# Ranking antibody variants against ZapC

The target was the cell division protein ZapC from Idiomarina loihiensis, and the binder was an antibody Fv.

Target sequence: MESESHWLWLFNTESGKLSVKLSDTDVFDTPYKPSQLVNIHFNEQMMDIEDATTFQIVSETLEAYPADKMPCAPQNAALNATAWCRFGRPQMPQSWHFQKSDISEWPLERRLCELNSGFDQGLFLILDTDDEFATCLLLSEGMQLSAIKSLRQYHVIKVTLNRLLPATVDLALSAQSNWGQQLA

Starting design: VH: QVQLVQSGAEVKKPGASVKLSCKASGYTFTEYYINWVRQAPGKGLEWIARIKPSRGLTYYNEKFQGRATLTADKSTSTAYMQLSSLRSEDTAVYFCARDTPRYWFIGWFDYWGQGTTVTVSS VL: DIVMTQSPSSLSASVGDRVTITCQASQGISFQVAWYQQKPGKAPKALIYSASTEYSGVPDRFTGSGSGTDFTLTISSLQPEDFADYFCQQHNIYPYTFGGGTKVEIK

The predicted pose of the binder on its target:
């Protein structure tokens, strides 16, 4: 496996999207266009140590789940997460798409969540949170938000914490312990 | 230059309360968590609680919940910890410490105050 | 609560020695370990976070490694200013917990 410190940020000339050059022959495209991004005044830019660390931590977090329970490759999710953590434009909350929950606090260790639009329920990776909002990256292949709007895989949305639901994959793992008692 | 400056030493009797202060400078106070950690003589470090000064939201170690109260004054960039119903085992040096705001890196403390010694004796 | 078991509790070393300190978590914590140096009468000072990332201004002789449950701080060539107490800390889950410490002394 090559070191993440050798990977380069660039913009794909064909798609216009933020990309990672992994090797001379491998380029990974994110779904992110310049209008969604900040601090992008470069032709090519090396990943720094914090980029590489973010990628590694997110990859390992997702790799802890059985592959058949995840809707995505952990490395692909980690590359997109790293891209958004580094360059994502701050968003206004869009909580109105999602049903409220009774959750008032979100445990630090819970990196996955689900959001329910009433049309669909998708699995998300939490990219950032303060004590009021969560910035969430869609891991599911797509999610209908309304009759006319959908969210595509790896796209990012910001919501108040009271929209977060425990991820089904975490509930299944907790059923091998005492977690199910707290949710009954 | 980031600095956390804590209040002076306190001597208290069992059952009393103490209120410690931590004045921050050199950064935007509301953007970082302030954590409180103590070290009893000859003992290791023990995390007490943290506060995000922006809205004053707190999270407590259950061991201290009900006795510790964290507050922050945004106008003076000062965090406070009150510890009530003091006992002799609360004798320790109490530190405030800044936590990075970066989500995937949160929970480690890049700047620490100098510490405040609290002595509880009958 | 996650118990951080740090070893050794003390060691004696000479200037120039390689020193290794270990920390074991009672459950998996990925890379979320920090290391601190503390001199007598002083506050702790951050050395390493996320298991292996050096904090700004920390000398290159300090390196961290490990993941999961087993973590190591290495001082490659001990200097006079490195004689101090060292602590690991997990930053995976509340409550944050610390190792018992390692005193590094001159001999």
């Amino acid at each position: 496996m090559e070191s993440e410190s050798h990977w380069l940020w660039l913009f794909n000339t064909e798609s216009g999207k933020l990309s990672v050059k992994l090797s001379d022959t491998d380029v990974f495209d994110t779904p992110y266009k310049p209008s969604q991004l900040v601090n992008i005044h470069f032709n090519e830019q090396m990943m720094d140590i914090e980029d590489a660390t973010t990628f590694q931590i997110v990859s390992e977090t997702l790799e802890a789940y059985p592959a058949d329970k995840m809707p995505c490759a952990p490395q692909n999710a980690a590359l997109n997460a790293t891209a958004w953590c580094r360059f994502g434009r701050p968003q206004m909350p869009q909580s109105w798409h999602f049903q409220k929950s009774d959750i008032s606090e979100w445990p630090l260790e819970r990196r996955l969540c689900e959001l329910n639009s009433g049309f669909d329920q998708g699995l998300f990776l939490i990219l950032d949170t303060d004590d009021e909002f969560a910035t969430c990256l869609l891991l599911s292949e797509g999610m209908q938000l309304s009759a006319i709007k959908s969210l595509r895989q790896y796209h990012v949305i910001k919501v108040t914490l009271n929209r977060l639901l425990p991820a089904t994959v975490d509930l299944a793992l907790s059923a091998q312990s005492n977690w199910g008692q707290q949710l009954a | 230059q980031v600095q956390l400056v804590q209040s002076g030493a306190e001597v208290k009797k069992p059952g009393a309360s103490v209120k410690l202060s931590c004045k921050a400078s050199g950064y935007t106070f509301t953007e970082y968590y302030i954590n409180w950690v103590r070290q009893a003589p000859g003992k290791g470090l023990e995390w007490i609680a943290r506060i995000k000064p922006s809205r004053g939201l707190t999270y407590y170690n259950e061991k201290f919940q009900g006795r510790a109260t964290l507050t922050a004054d945004k106008s003076t960039s000062t965090a406070y910890m009150q510890l009530s119903s003091l006992r002799s085992e609360d004798t320790a040096v109490y530190f405030c410490a800044r936590d990075t705001p970066r989500y995937w890196f949160i929970g480690w403390f890049d700047y620490w105050g100098q510490g405040t010694t609290v002595t509880v004796s009958s | 609560d996650i118990v951080m078991t740090q070893s050794p509790s003390s060691l004696s070393a000479s200037v120039g020695d390689r020193v290794t300190i270990t920390c074991q978590a009672s459950q998996g914590i990925s890379f979320q370990v920090a290391w601190y140096q503390q001199k007598p009468g002083k506050a702790p000072k951050a050395l390493i976070y996320s298991a292996s990332t050096e904090y700004s201004g920390v000398p290159d002789r300090f390196t961290g490694s490990g993941s999961g449950t087993d973590f190591t701080l290495t001082i490659s060539s001990l200097q006079p200013e490195d004689f101090a107490d060292y602590f690991c800390q997990q930053h995976n889950i509340y409550p944050y917990t610390f190792g018992g410490g390692t005193k590094v002394e001159i001999k």

HC and LC mark the binder's heavy and light chains, numbered sequentially rather than by an antibody scheme. Nothing was measured in a lab: every structure and outcome was computed.

In the starting design, the third HC loop lay across a helix and a strand of ZapC. HC Tyr103 and Trp104 contacted the strand around target Leu127, while HC Arg102, Trp104 and Phe105 met the helix between target Glu50 and Val58. The second HC loop faced target Asp131 and Glu132. The LC touched both the helix and the loop carrying target Leu108.

Each step was compared with the reference, meaning the best design up to that point.

## Step 1: HC Y103D

The call on HC Y103D was a far worse predicted interface. The tyrosine had hydrogen-bonded to target Arg111 and lain along the strand from Ile126 to Thr129. With aspartate, the complex could not be modelled confidently. A short acid probably cannot cover that surface, and target Asp128 may repel it. Tyrosine stayed.

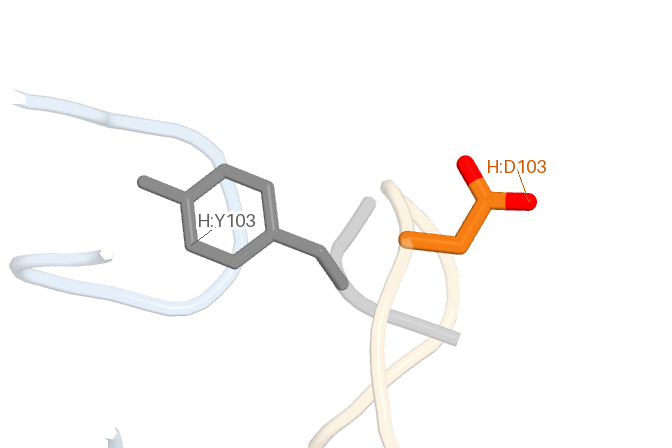
HC Y103D with the old binder laid onto the new pose; close-ups show the old side chain gray, the new one orange and any target residues blue. These views use one predicted model apiece and draw its polar contacts as dashes; the text counts only contacts that most of the models share.

## Step 2: LC I93S

LC I93S was flagged as a tighter predicted binder and became the reference. Both side chains rested against target Glu109, so the contacts do not explain the gain. A small polar group may simply suit an acidic neighbour better.

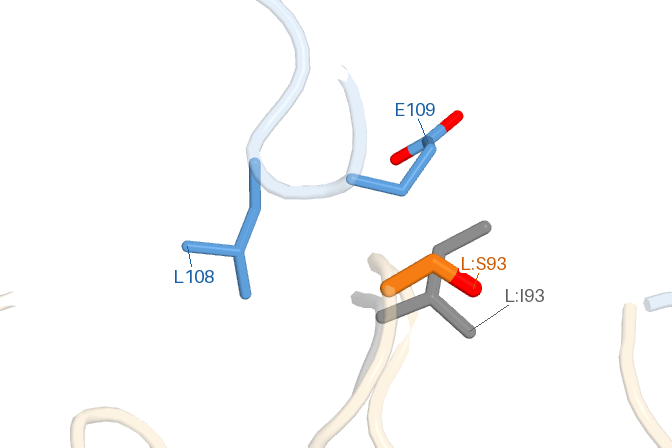
LC I93S beside target Leu108 and Glu109.

## Step 3: LC S30H

Against the reference, LC S30H was computed to be worse and was dropped. Serine had hydrogen-bonded to target Glu60, whereas histidine leaned on target Thr61. Elsewhere, new LC contacts formed, but HC Arg102 came near the similarly charged target Arg86. The lost hydrogen bond may have contributed.

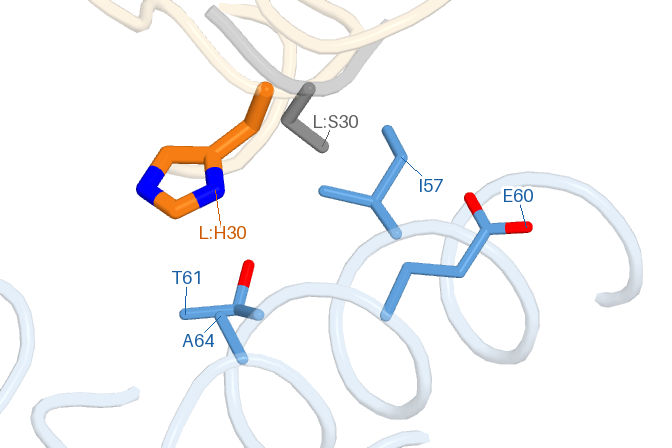
LC S30H with target Ile57, Glu60 and Thr61.

## Step 4: HC F105M

Here HC F105M kept predicted binding about steady, leaving the reference unchanged. Phenylalanine had sat against target Thr53 and Ile57, and methionine touched target Glu50 and Thr53. One nonpolar side chain apparently stood in for another on the helix.

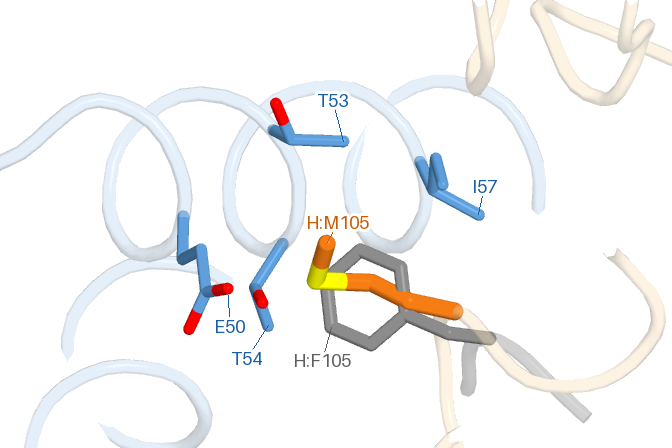
HC F105M with target Glu50, Thr53 and Ile57.

## Step 5: HC F105K

The predicted affinity of HC F105K came out far behind, and it was discarded. Phenylalanine's packing against the helix gave way to a complex with no reliable placement. Despite nearby target Glu50, this site may be too enclosed for a charge, which is costly to remove from water.

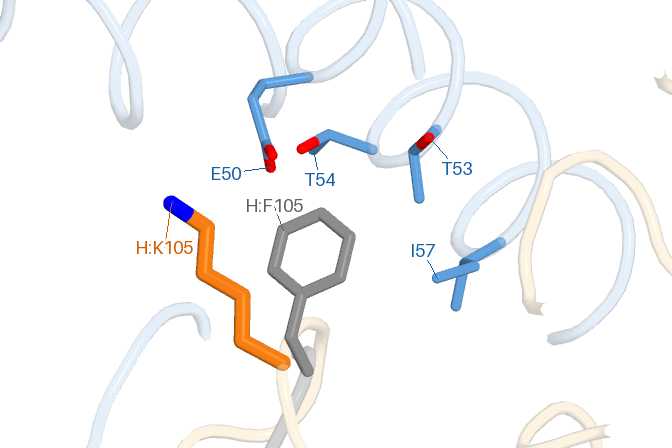
HC F105K near target Glu50, Thr53 and Ile57.

## Step 6: HC R50H

For HC R50H, the prediction was far worse, so arginine remained. The variant's binding position was uncertain. Arginine had no steady target contact in the reference, leaving the loss unexplained, although it had paired with target Asp131 in the starting design. Its charge or its support of neighbouring loops might matter.

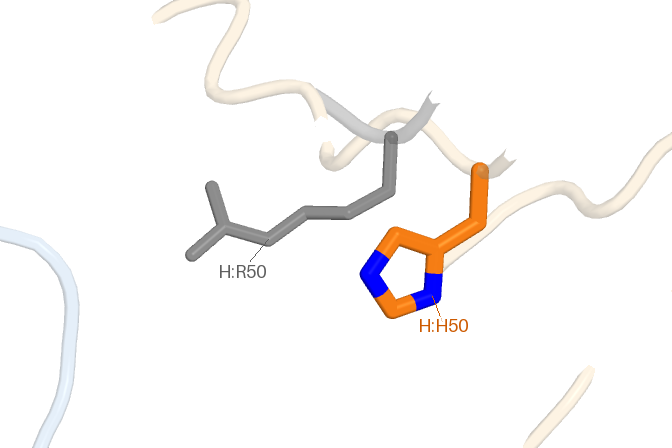
A close-up of HC R50H.

## Step 7: HC F105L

HC F105L was flagged as far tighter in the prediction and was carried forward. Leucine touched target Glu50 and Thr53, where phenylalanine had touched Thr53 and Ile57. Hydrogen bonds also appeared from HC Tyr103 to the target Leu108 backbone and from LC Thr53 to target Thr53. Methionine had reached the same residues as leucine without benefit, so leucine's compact, branched shape may have helped its neighbours settle.

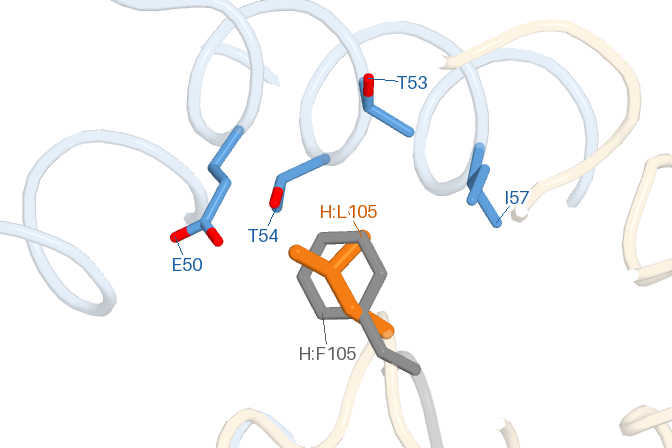
HC F105L against target Glu50, Thr53 and Ile57.

## Step 8: LC Q32E

Compared with the reference, LC Q32E was computed to be roughly equivalent and was not kept. Glutamine had only grazed target Arg111, while glutamate formed a salt bridge with it. The cost of stripping water from both charges may have cancelled their attraction.

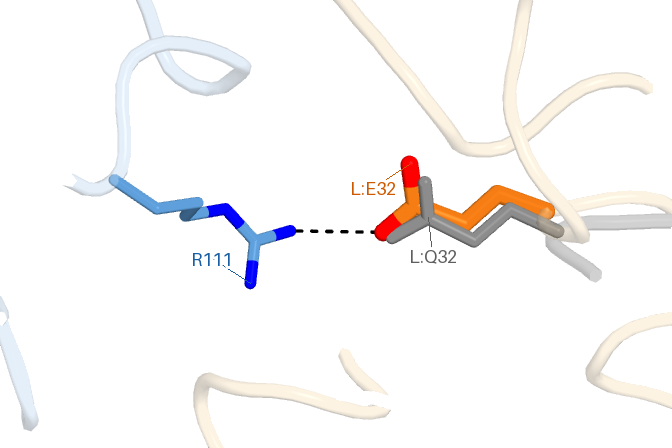
LC Q32E beside target Arg111.

## Step 9: LC T53S

Here LC T53S lowered predicted binding, so threonine stayed. Serine preserved both the packing against target Ile49 and the hydrogen bond to target Thr53, so the local contacts offered no explanation. Farther away, HC Tyr103 lost its bond to the target Leu108 backbone while other contacts formed, suggesting a shift in fit.

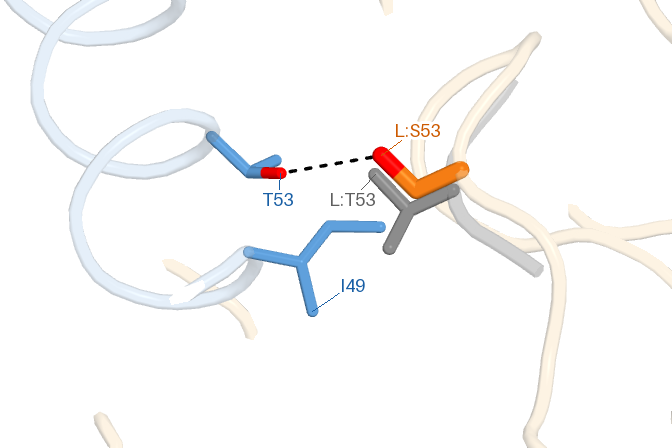
LC T53S with target Ile49 and Thr53.

## Step 10: LC Q32Y

The modelled affinity of LC Q32Y came out ahead, making it the reference. Where glutamine had hardly reached target Arg111, tyrosine hydrogen-bonded to it and also lay against target Ile57, though LC Ser93 lost touch with target Glu109. Since glutamate had brought no clear gain, the ring's added packing plausibly made the difference.

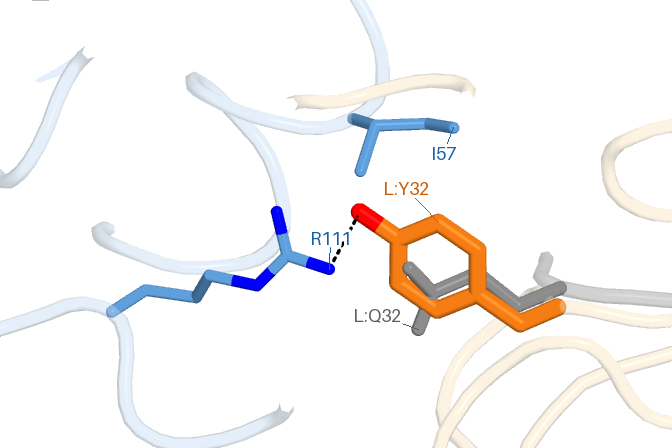
LC Q32Y with target Ile57 and Arg111.

## Step 11: HC L57R and LC T53L

The call on HC L57R with LC T53L was weaker predicted binding, and neither was kept. HC Leu57 had touched target Asp130 and Asp131; arginine contacted Asp131 and formed a salt bridge with Glu132. LC Leu53 still touched target Thr53 but lost the hydrogen bond to it, along with the contact to target Ile49. HC Arg55 also lost its bridge to target Asp130. These losses may have outweighed the new bridge, but neither substitution was tested alone.

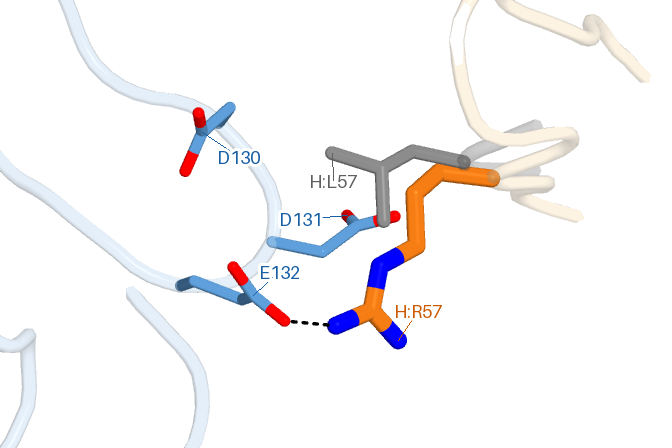
HC L57R with target Asp130, Asp131 and Glu132.

## Step 12: HC L105Y and HC I106K

Set against the reference, HC L105Y with HC I106K was computed to be far worse, and both were dropped. Tyrosine kept leucine's partners and added a hydrogen bond to target Glu50. Lysine only skimmed target Leu108 and Thr129, where isoleucine had packed against Leu108. HC Arg102 lost a salt bridge to target Asp51. A bulky ring, an unpaired charge or both could have been responsible.

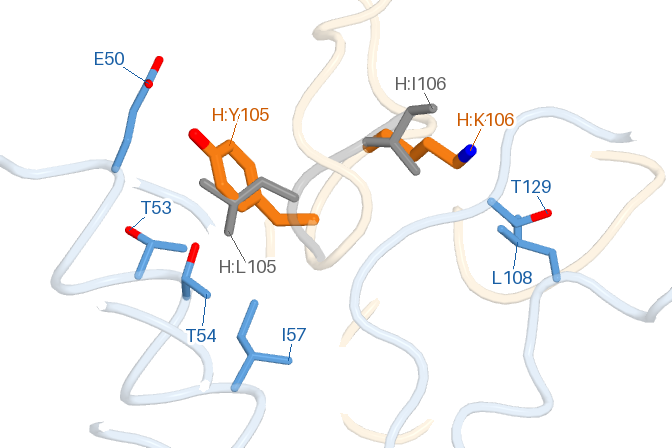
HC L105Y and HC I106K with target Glu50, Thr53, Leu108 and Thr129.

## Step 13: HC I106R and LC F31S

Here HC I106R with LC F31S raised predicted binding, and both entered the reference. Arginine traded isoleucine's contact with target Leu108 for a salt bridge to target Asp128 and a hydrogen bond to the target Thr129 backbone. Serine replaced phenylalanine's packing against target Glu60 with a hydrogen bond. Both gave acidic residues polar partners, a plausible benefit, though their contributions could not be separated.

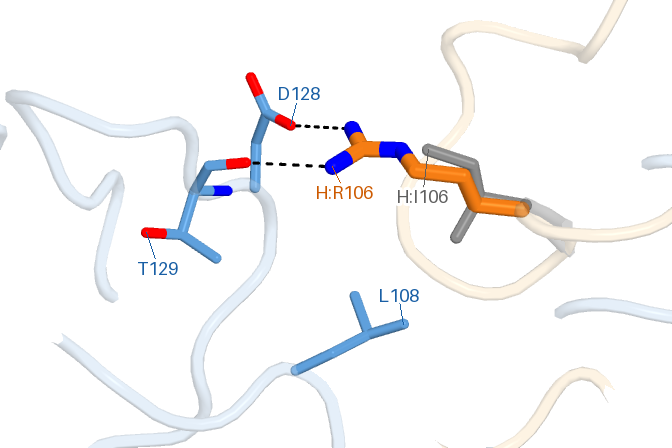
HC I106R with target Leu108, Asp128 and Thr129.

## Step 14: HC W104V

The expected affinity of HC W104V fell far behind, so tryptophan stayed. It had spanned target Ile57, Val58, Thr61, Arg111, Leu125 and Leu127 and hydrogen-bonded to the Ile126 backbone. Valine reached only target Thr54 and Ile57, probably leaving the space between helix and strand unfilled.

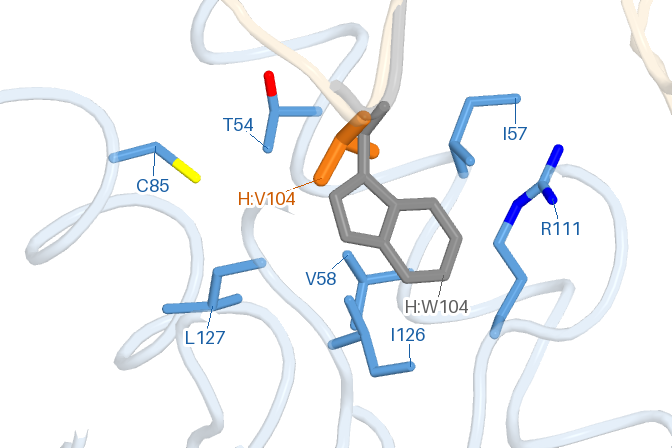
HC W104V with target Thr54, Ile57, Val58, Arg111, Ile126 and Leu127.

## What ZapC wants from a binder

The best design combined HC F105L and I106R with LC F31S, Q32Y and I93S. It ranked far above the start, with a confidently predicted interface.

Final design: VH: QVQLVQSGAEVKKPGASVKLSCKASGYTFTEYYINWVRQAPGKGLEWIARIKPSRGLTYYNEKFQGRATLTADKSTSTAYMQLSSLRSEDTAVYFCARDTPRYWLRGWFDYWGQGTTVTVSS VL: DIVMTQSPSSLSASVGDRVTITCQASQGISSYVAWYQQKPGKAPKALIYSASTEYSGVPDRFTGSGSGTDFTLTISSLQPEDFADYFCQQHNSYPYTFGGGTKVEIK

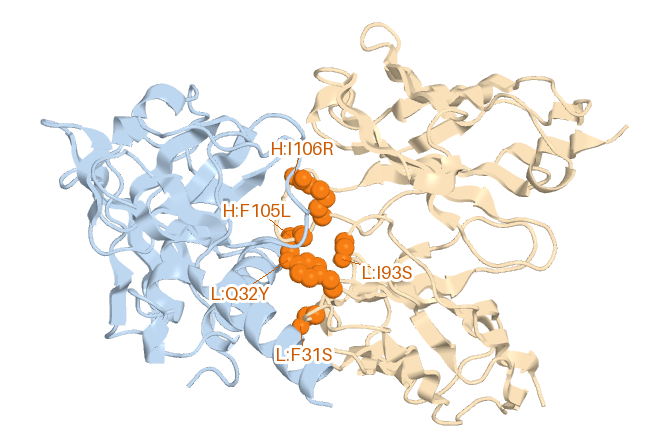
The whole final complex, with the target pale blue, the binder pale orange and side chains that differ from the start as orange spheres.

The predictions favored an aromatic core, with HC Tyr103 along the target strand and HC Trp104 between strand and helix. Beside it, leucine did best of the residues tried at HC 105. Around that core they favored arginines facing acids: HC Arg102 at target Glu50 and Asp51, HC Arg106 at target Asp128, and HC Arg50 and Arg55 at target Asp130 to Glu132. The case for HC Arg55 and Arg102 rested on contacts alone.

On the LC, they favored Tyr32 spanning target Ile57 and Arg111, Thr53 on the target helix, and serines at 30, 31 and 93 near target glutamates, with Ser31 tested only alongside HC Arg106. LC Tyr94 and Tyr96 covered target Leu108.

They disfavored shrinking the core aromatics, lysine at HC 105, histidine at HC 50 or LC 30, and serine at LC 53. An extra salt bridge was no guarantee of better predicted binding.